# A minibinder against UPF0102 protein Spith_1087

The target was UPF0102 protein Spith_1087 from Spirochaetaceae.

Target sequence: MNRRAQGARGEEQAVSYLLAEGYRILERNFTGSAGEVDIIAVRGRTLVFVEVKSWKGFGMSDLEYALSPRKKERIVRTAREFLLRGGFDEERFDIRFDVVFIGRSGEVRHIPAAFDGTEDGTDCSGD

Starting binder sequence: MKEKAEKLFKETMDKLQDLAIEKDDTDYVVMAVKVMKEYRKLVEEEGDHEKAIKFLEEVLKYLEQ

Predicted complex (target, then binder):
């Protein structure tokens, strides 16, 4: 048994959870120039970029260790590449970055808005 | 052809996003992603801008019913 097979099982569990919560799945394993996003989903007017993590327990300290600042940056940049390629307007849609933890027994912990995509500071409007 | 294809693509995606919001219907977001993927395949992988234009014109025609 290899890591790819274990990761695919966890991702399937995350997809099943998101569908049950009323999300639609737009993409899986989207690869851009800056990195990858595990799941891209939508519910209402919110586009959600989801990182899926295998995990043995739950807690905020585990979230902090699960995603380094560099990993977050790569996810944000990859998400922006997806939005740009499709011409998705951030004024029409809310953008959110989530983490979904999958435990060994299939437990799901969904952390909505786990991190913020504003780290790049590209606002040129001058407000 | 390249400029026409890109202009039509932007028009199509904008219309799909407007419909998603106007109708409160995420099916239009799902369709937008499918259109984006097919368009990018046609222009980036196949280099066939004429086929991309025809595809987008069919999508726009469908959306105007």
């Amino acid at each position: 048994m290899n890591r790819r097979a274990q990761g695919a099982r966890g991702e399937e569990q995350a997809v099943s959870y998101l569908l049950a919560e009323g999300y639609r799945i737009l993409e899986r394993n989207f690869t851009g120039s800056a990195g990858e996003v595990d799941i891209i989903a939508v519910r209402g007017r919110t586009l959600v970029f989801v990182e899926v993590k295998s995990w043995k327990g739950f807690g905020m300290s585990d979230l902090e260790y699960a995603l380094s600042p560099r990993k977050k940056e790569r996810i944000v940049r990859t998400a922006r590449e997806f939005l740009l390629r499709g011409g998705f307007d951030e004024e029409r849609f809310d953008i959110r970055f989530d983490v979904v933890f999958i435990g060994r027994s299939g437990e799901v912990r969904h952390i909505p808005a786990a991190f913020d995509g504003t780290e790049d500071g590209t606002d040129c409007s001058g407000d | 052809m390249k400029e026409k294809a890109e202009k039509l693509f932007k028009e199509t995606m904008d219309k799909l996003q407007d419909l998603a919001i106007e109708k409160d219907d995420t099916d239009y977001v799902v369709m937008a992603v499918k259109v984006m993927k097919e368009y990018r395949k046609l222009v980036e992988e196949e280099g066939d801008h004429e086929k991309a234009i025809k595809f987008l014109e069919e999508v726009l025609k469908y959306l105007e019913q």

All structures and changes in binding described here were computed predictions, not measurements.

## Helix 2 along the target's hydrophobic patch and R85

Round 1 made the swaps T26->A and A32->M in helix 2 of the starting design, the initial template. The variant looked like a far worse binder in the prediction. Binder T26 had rested against target V42 and G44, and binder A32 against target F88. The variant could not be placed reliably, so its contacts offered no explanation, and neither swap could be singled out.

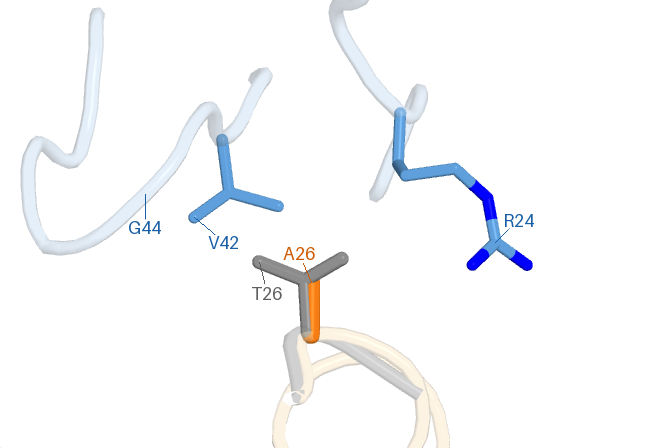
T26->A near target R24, V42 and G44, with the variant laid onto the earlier design's pose (old side chain gray, new one orange, target residues blue). Dashes in these pictures mark polar contacts in a single prediction; some don't hold up in repeat predictions, and the text doesn't count them.

Round 2 introduced V29->M and R40->M, with which the complex was expected to be more stable. Binder V29 had touched target L26, V42 and F93, whereas the longer methionine reached L47, F88 and F93. Binder R40 had hydrogen-bonded to the backbone of target R85 but brought like charges together; M40 lay against R85 without that charge. Better nonpolar packing, relief of repulsion or both may have helped, although binder D14 lost its salt bridge to target R92. This variant became the template.

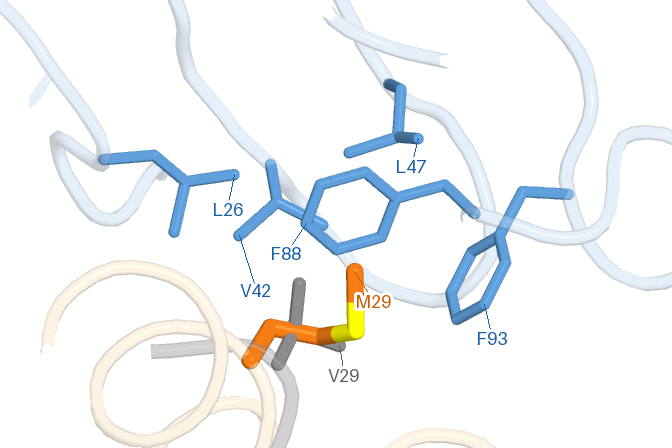
V29->M with target L26, V42, L47, F88 and F93.

Round 3 tested M36->R alone. According to the prediction, the variant bound far worse than the template. Binder M36 had lain against target F82 and G86. The arginine kept G86 but left F82 and came close to target R85, which also lost its contact with binder M40. Replacing nonpolar packing with a positive charge beside another was the likely cause.

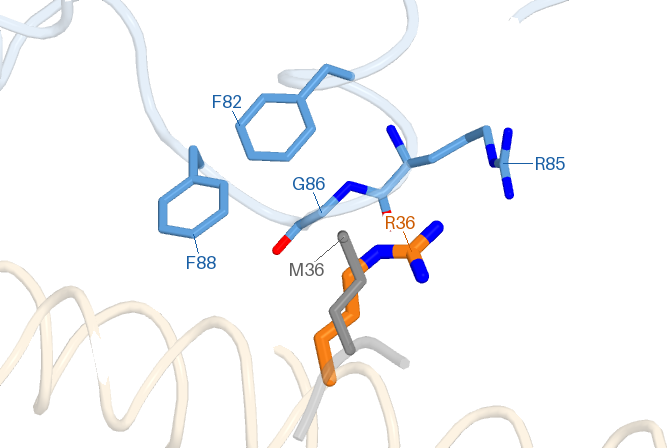
M36->R with target F82, R85, G86 and F88.

Round 4 paired D27->E with V33->I, and the modelled variant looked like a much poorer binder. Either acid at binder position 27 formed a salt bridge with target R24. Binder V33 had touched target L26, and isoleucine added F82 and F88. The contacts thus did not explain the decline.

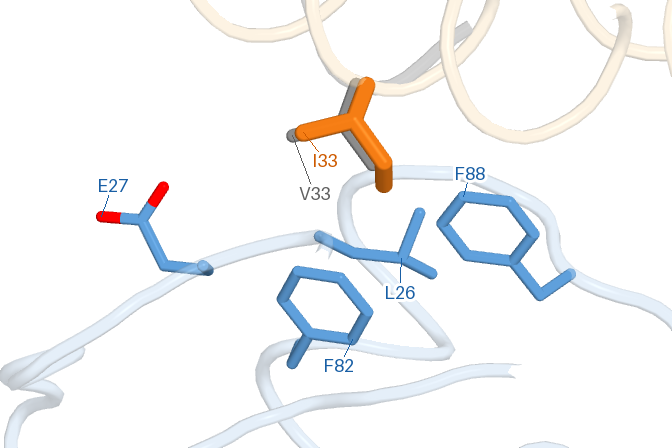
V33->I with target L26, E27, F82 and F88.

In round 5, with V33->F and E44->D, the complex was expected to be far less stable. The ring of binder F33 kept target L26 and added F82, while binder D44 preserved the salt bridge to target R85. No lost contact accounted for the result. Together with round 4, it suggested limited room at position 33, though both rounds included a second swap.

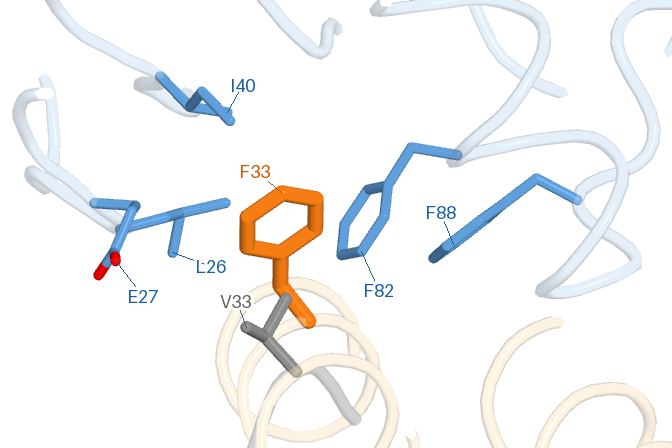
V33->F with target L26, E27, I40, F82 and F88.

Round 6 combined M29->F and V33->L, and predicted binding fell far below that of the template. Binder M29 had fitted among target L47, F88 and F93, and binder V33 against target L26. No dependable arrangement of the new complex emerged. Both swaps preserved hydrophobic character, so shape may have been the difficulty.

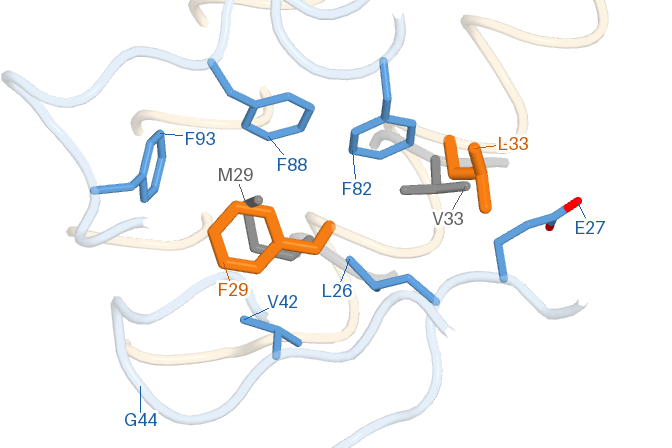
M29->F and V33->L with target L26, V42, F82, F88 and F93.

Round 7 coupled M29->F with M40->I. This variant also looked far worse in the prediction. Binder F29 touched target V42 and F93, giving up the methionine's contacts with L47 and F88. Binder I40 only grazed target R85, against which M40 had rested, and binder M13 came away from target F88. A rigid ring perhaps could not follow the path of the flexible M29, but its effect was not isolated.

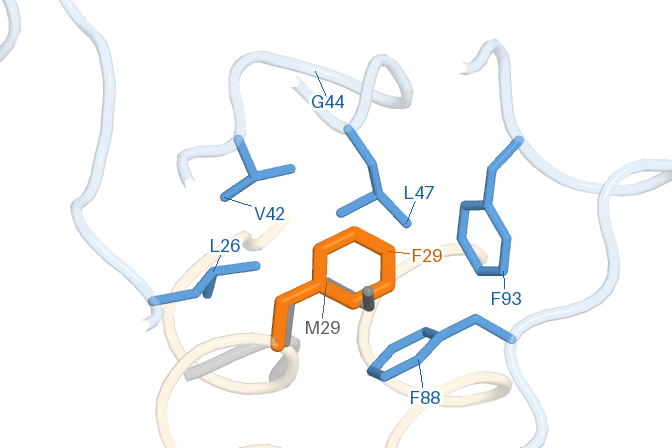
M29->F with target V42, L47, F88 and F93.

## The target's strands and G44 loop

Round 8 introduced V30->Y and E44->D, and the complex was expected to be about as stable as before. Binder Y30 met target R24 and L26 just as valine had, and the shorter acid at binder position 44 still paired with target R85. The template was retained. The apparent tolerance of E44->D made V33->F the likelier source of the decline in round 5.

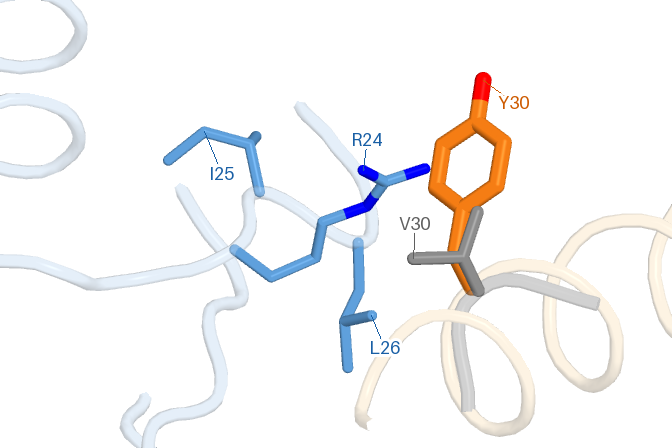
V30->Y with target R24, I25 and L26.

Round 9 made the single swap T26->N, and the variant was predicted to bind better than the template. Binder T26, early in helix 2, had simply leaned on target V42 and G44. Asparagine kept the V42 contact and hydrogen-bonded to the backbone of G44, while binder D14 regained its salt bridge to target R92. Glycine leaves its backbone accessible to an amide side chain, and that bond plausibly explained the gain. N26 was carried forward.

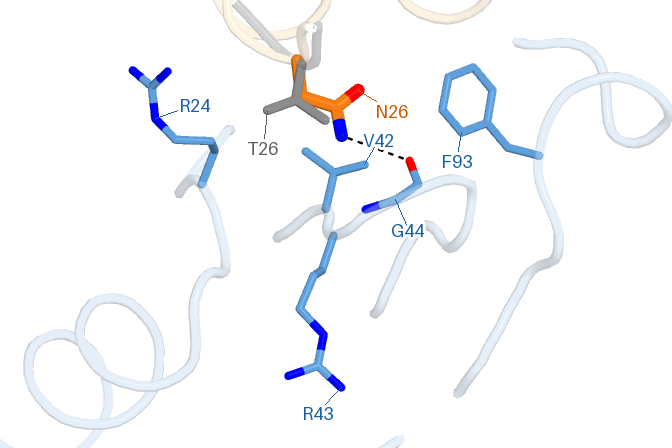
T26->N with target V42, R43 and G44.

## The target's R85 to F93 segment

Round 10 combined M13->Q in helix 1 with M40->E in helix 2. The modelled variant looked like a better binder. Binder M13 had lain against target G86 and F88, whereas glutamine hydrogen-bonded to the G86 backbone. Binder E40 replaced nonpolar contact with a salt bridge to target R85; binder E44 lost its own bridge to that arginine, and binder M36 gained contact with it. Either new polar interaction could have supplied the benefit, and both swaps entered the template.

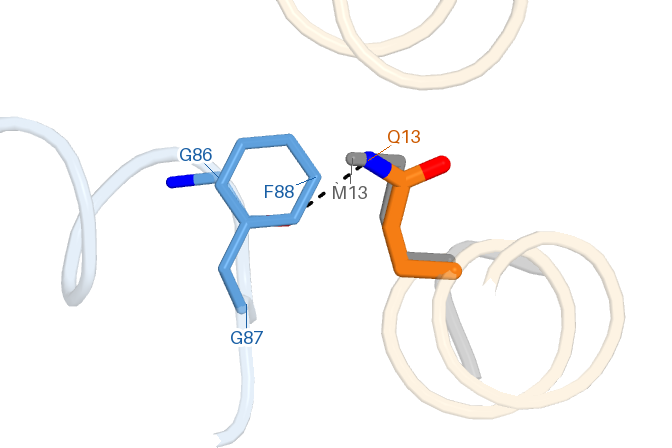
M13->Q with target G86, G87 and F88.

In round 11, with Q17->D and E40->R, the complex was expected to be far less stable. Binder Q17 had hydrogen-bonded to the backbone of target G87 and D89 while lying against F88, R92 and F93, and binder E40 had paired with target R85. The variant's placement was too uncertain to assign contacts. On chemical grounds either swap could have hurt, since aspartate lacks glutamine's reach and donor group, and arginine restores a positive charge near R85.

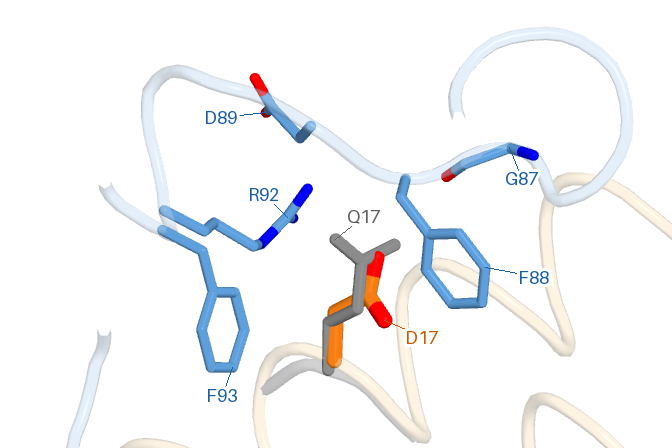
Q17->D near target G87, F88, D89, R92 and F93, with the variant laid onto the earlier design's pose.

Round 12 placed Q13->I and I21->P in helix 1. According to the prediction, the variant bound far worse. Binder I13 exchanged the hydrogen bond to target G86 for contact with G87 and F88. Binder I21 had sat against target R45, R92 and F93, but proline made no lasting contact, and binder D14 lost its bridge to R92. Proline may also have disturbed the helix, although the two swaps were not separated.

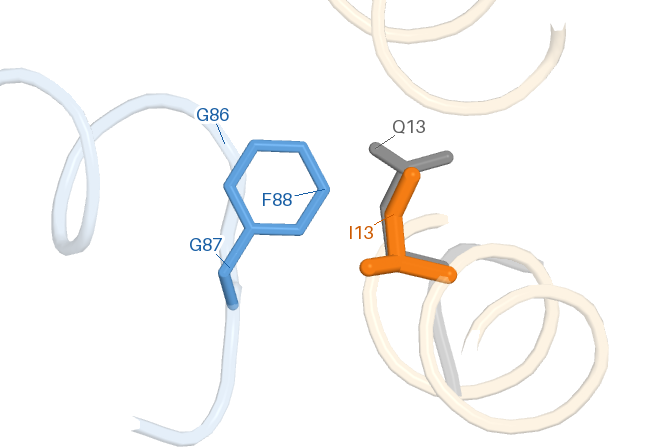
Q13->I with target G86, G87 and F88.

Round 13 tested D27->H and A32->L, and the variant looked like a worse binder in the prediction. Binder H27 scarcely reached target R24, whose salt bridge passed from binder D27 to D25. Binder L32 touched target G86 as well as alanine's partner, F88. In helix 1, Q13 gained contacts with target R85 and G86, but F9 left G86, and D14 and Q17 left target R92. The larger leucine may have shifted how this loop met the binder.

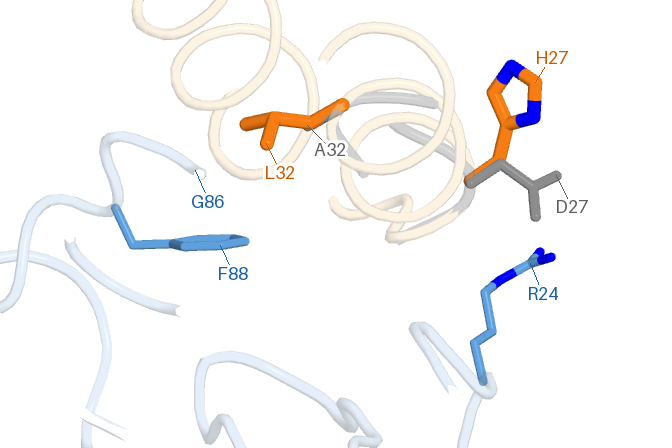
A32->L and D27->H with target R24, G86 and F88.

Round 14 joined Q13->M to A32->L, and the complex was expected to be less stable. Binder M13 touched target G86 without glutamine's hydrogen bond, and L32 met target F88 as alanine had. Binder F9 lost target G86, and binder V33 lost target F88. Leucine's presence in both declines hinted at crowding, though the missing hydrogen bond could also have mattered here.

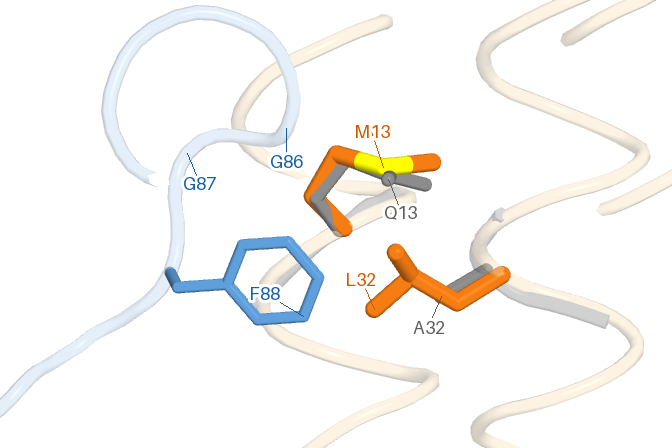
Q13->M and A32->L with target G86, G87 and F88.

Round 15 tested M36->Y alone, and predicted binding was about the same as the template's. Binder M36 had contacted target R85 and G86; tyrosine kept both and added F82. Set beside round 3, this suggested that arginine's charge, more than its size, had been the problem at this position. Methionine stayed in the template.

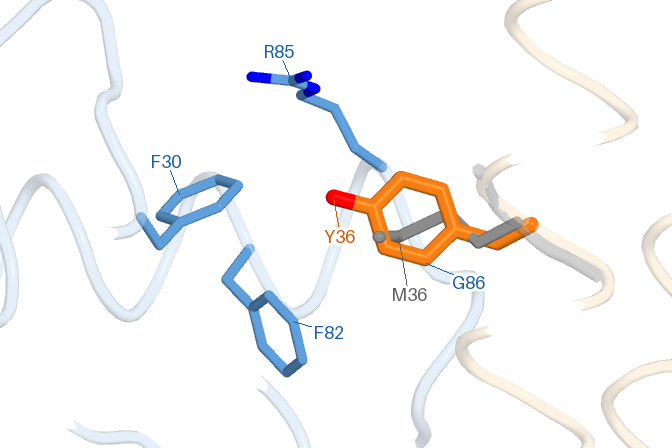
M36->Y with target F30, F82, R85 and G86.

Round 16 introduced Q17->N and A32->G. The modelled variant looked like a far worse binder. Binder N17 kept the backbone hydrogen bond to target G87 and the contact with F93, but lost glutamine's hold on D89, F88 and R92. Binder G32 no longer rested on target F88, and binder D14 lost its bridge to R92. Both residues were probably too short for the loop, and glycine may also have loosened helix 2.

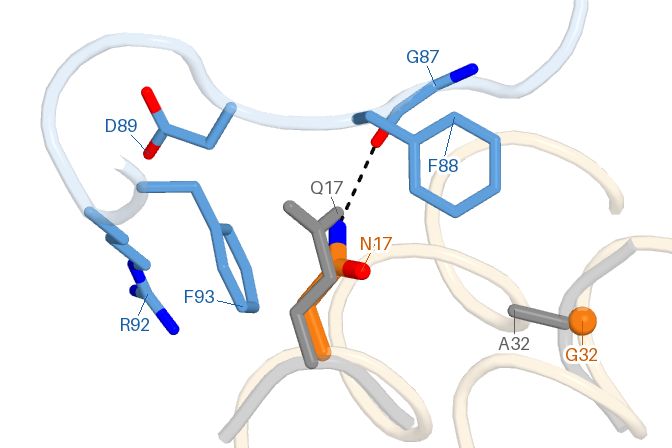
Q17->N and A32->G with target G87, F88, D89, R92 and F93.

## The target's flanking arginines

In round 17, with D27->Q, the complex was expected to be about as stable as before. The salt bridge from binder D27 to target R24 gave way to a hydrogen bond and side-chain contact, while binder D25 formed a bridge to the same arginine. A charge at position 27 therefore seemed dispensable, perhaps because the nearby acid could share the role. The template was unchanged.

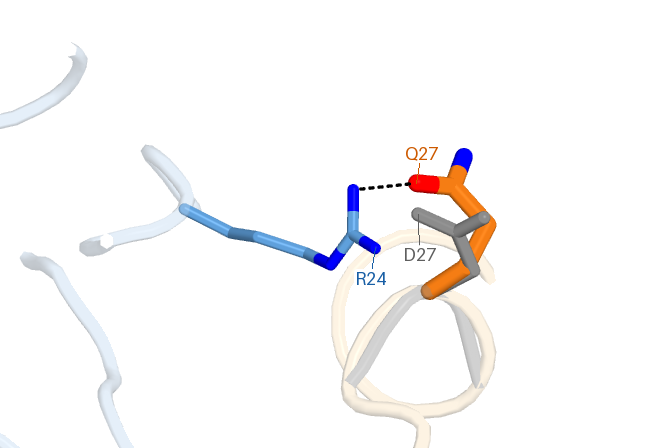
D27->Q with target R24.

Round 18 made the swap I21->F, which was predicted to leave binding essentially unchanged. Binder F21 met target R45, R92 and F93, as isoleucine had. Binder N26 gained contact with target R24, whereas binder D14 and Q17 lost target R92 and F93, respectively. Either hydrophobic side chain apparently suited the ring and the arginine stems, and I21 was retained.

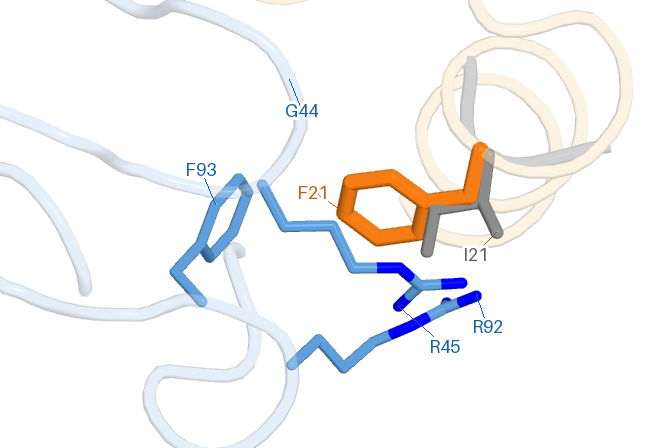
I21->F with target G44, R45, R92 and F93.

Round 19 combined D14->N and E40->Y. In the prediction, the variant looked like neither a better nor a worse binder. Binder N14 held target R92 by a hydrogen bond in place of a salt bridge. Binder Y40 likewise gave up a bridge, instead lying against target R85 and bonding to its backbone. Binder M36 left R85, but binder E44 paired with it again, possibly compensating. Neither swap was kept.

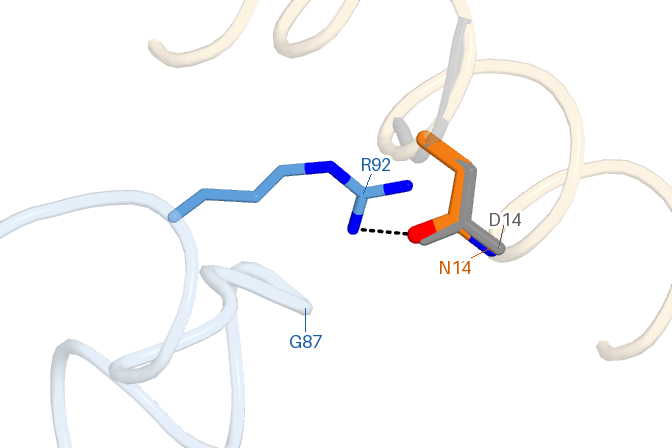
D14->N with target G87 and R92.

## The whole interface

The best design was the template from round 10, which differed from the start by M13->Q, T26->N, V29->M and R40->E. It was predicted to bind far better than the starting design, and its interface was modelled with confidence.

Final binder sequence: MKEKAEKLFKETQDKLQDLAIEKDDNDYMVMAVKVMKEYEKLVEEEGDHEKAIKFLEEVLKYLEQ

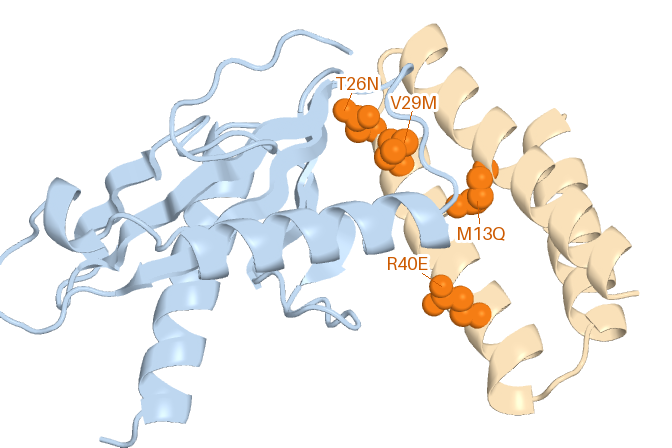
The final complex, with the target in pale blue, the binder in pale orange and side chains that differ from the start as orange spheres.

The predictions favored a closely fitted nonpolar face on helix 2, with binder M29, A32 and V33 covering target L26, F82, F88 and F93. Binder positions 21 and 36 accepted either aliphatic or aromatic side chains. Around this face, the favored design used amides to bond with exposed loop backbone: binder Q13 with target G86, Q17 with G87 and D89, and N26 with G44. Of the retained swaps, only T26->N was tested alone.

Binder acids met the target's arginines, with D14 and D18 at R92, D27 at R24 and E40 at R85, while binder K37 paired with target E27. Neutral residues that hydrogen-bonded to those arginines served about equally well at binder positions 14, 27 and 40.

The predictions most directly disfavored arginine at binder position 36, beside target R85. Evidence from paired swaps also argued against arginine at 40, phenylalanine at 29, larger side chains at 32 or 33, glycine at 32, shorter side chains at 17 and proline at 21. Additional contacts alone did not reliably improve predicted binding.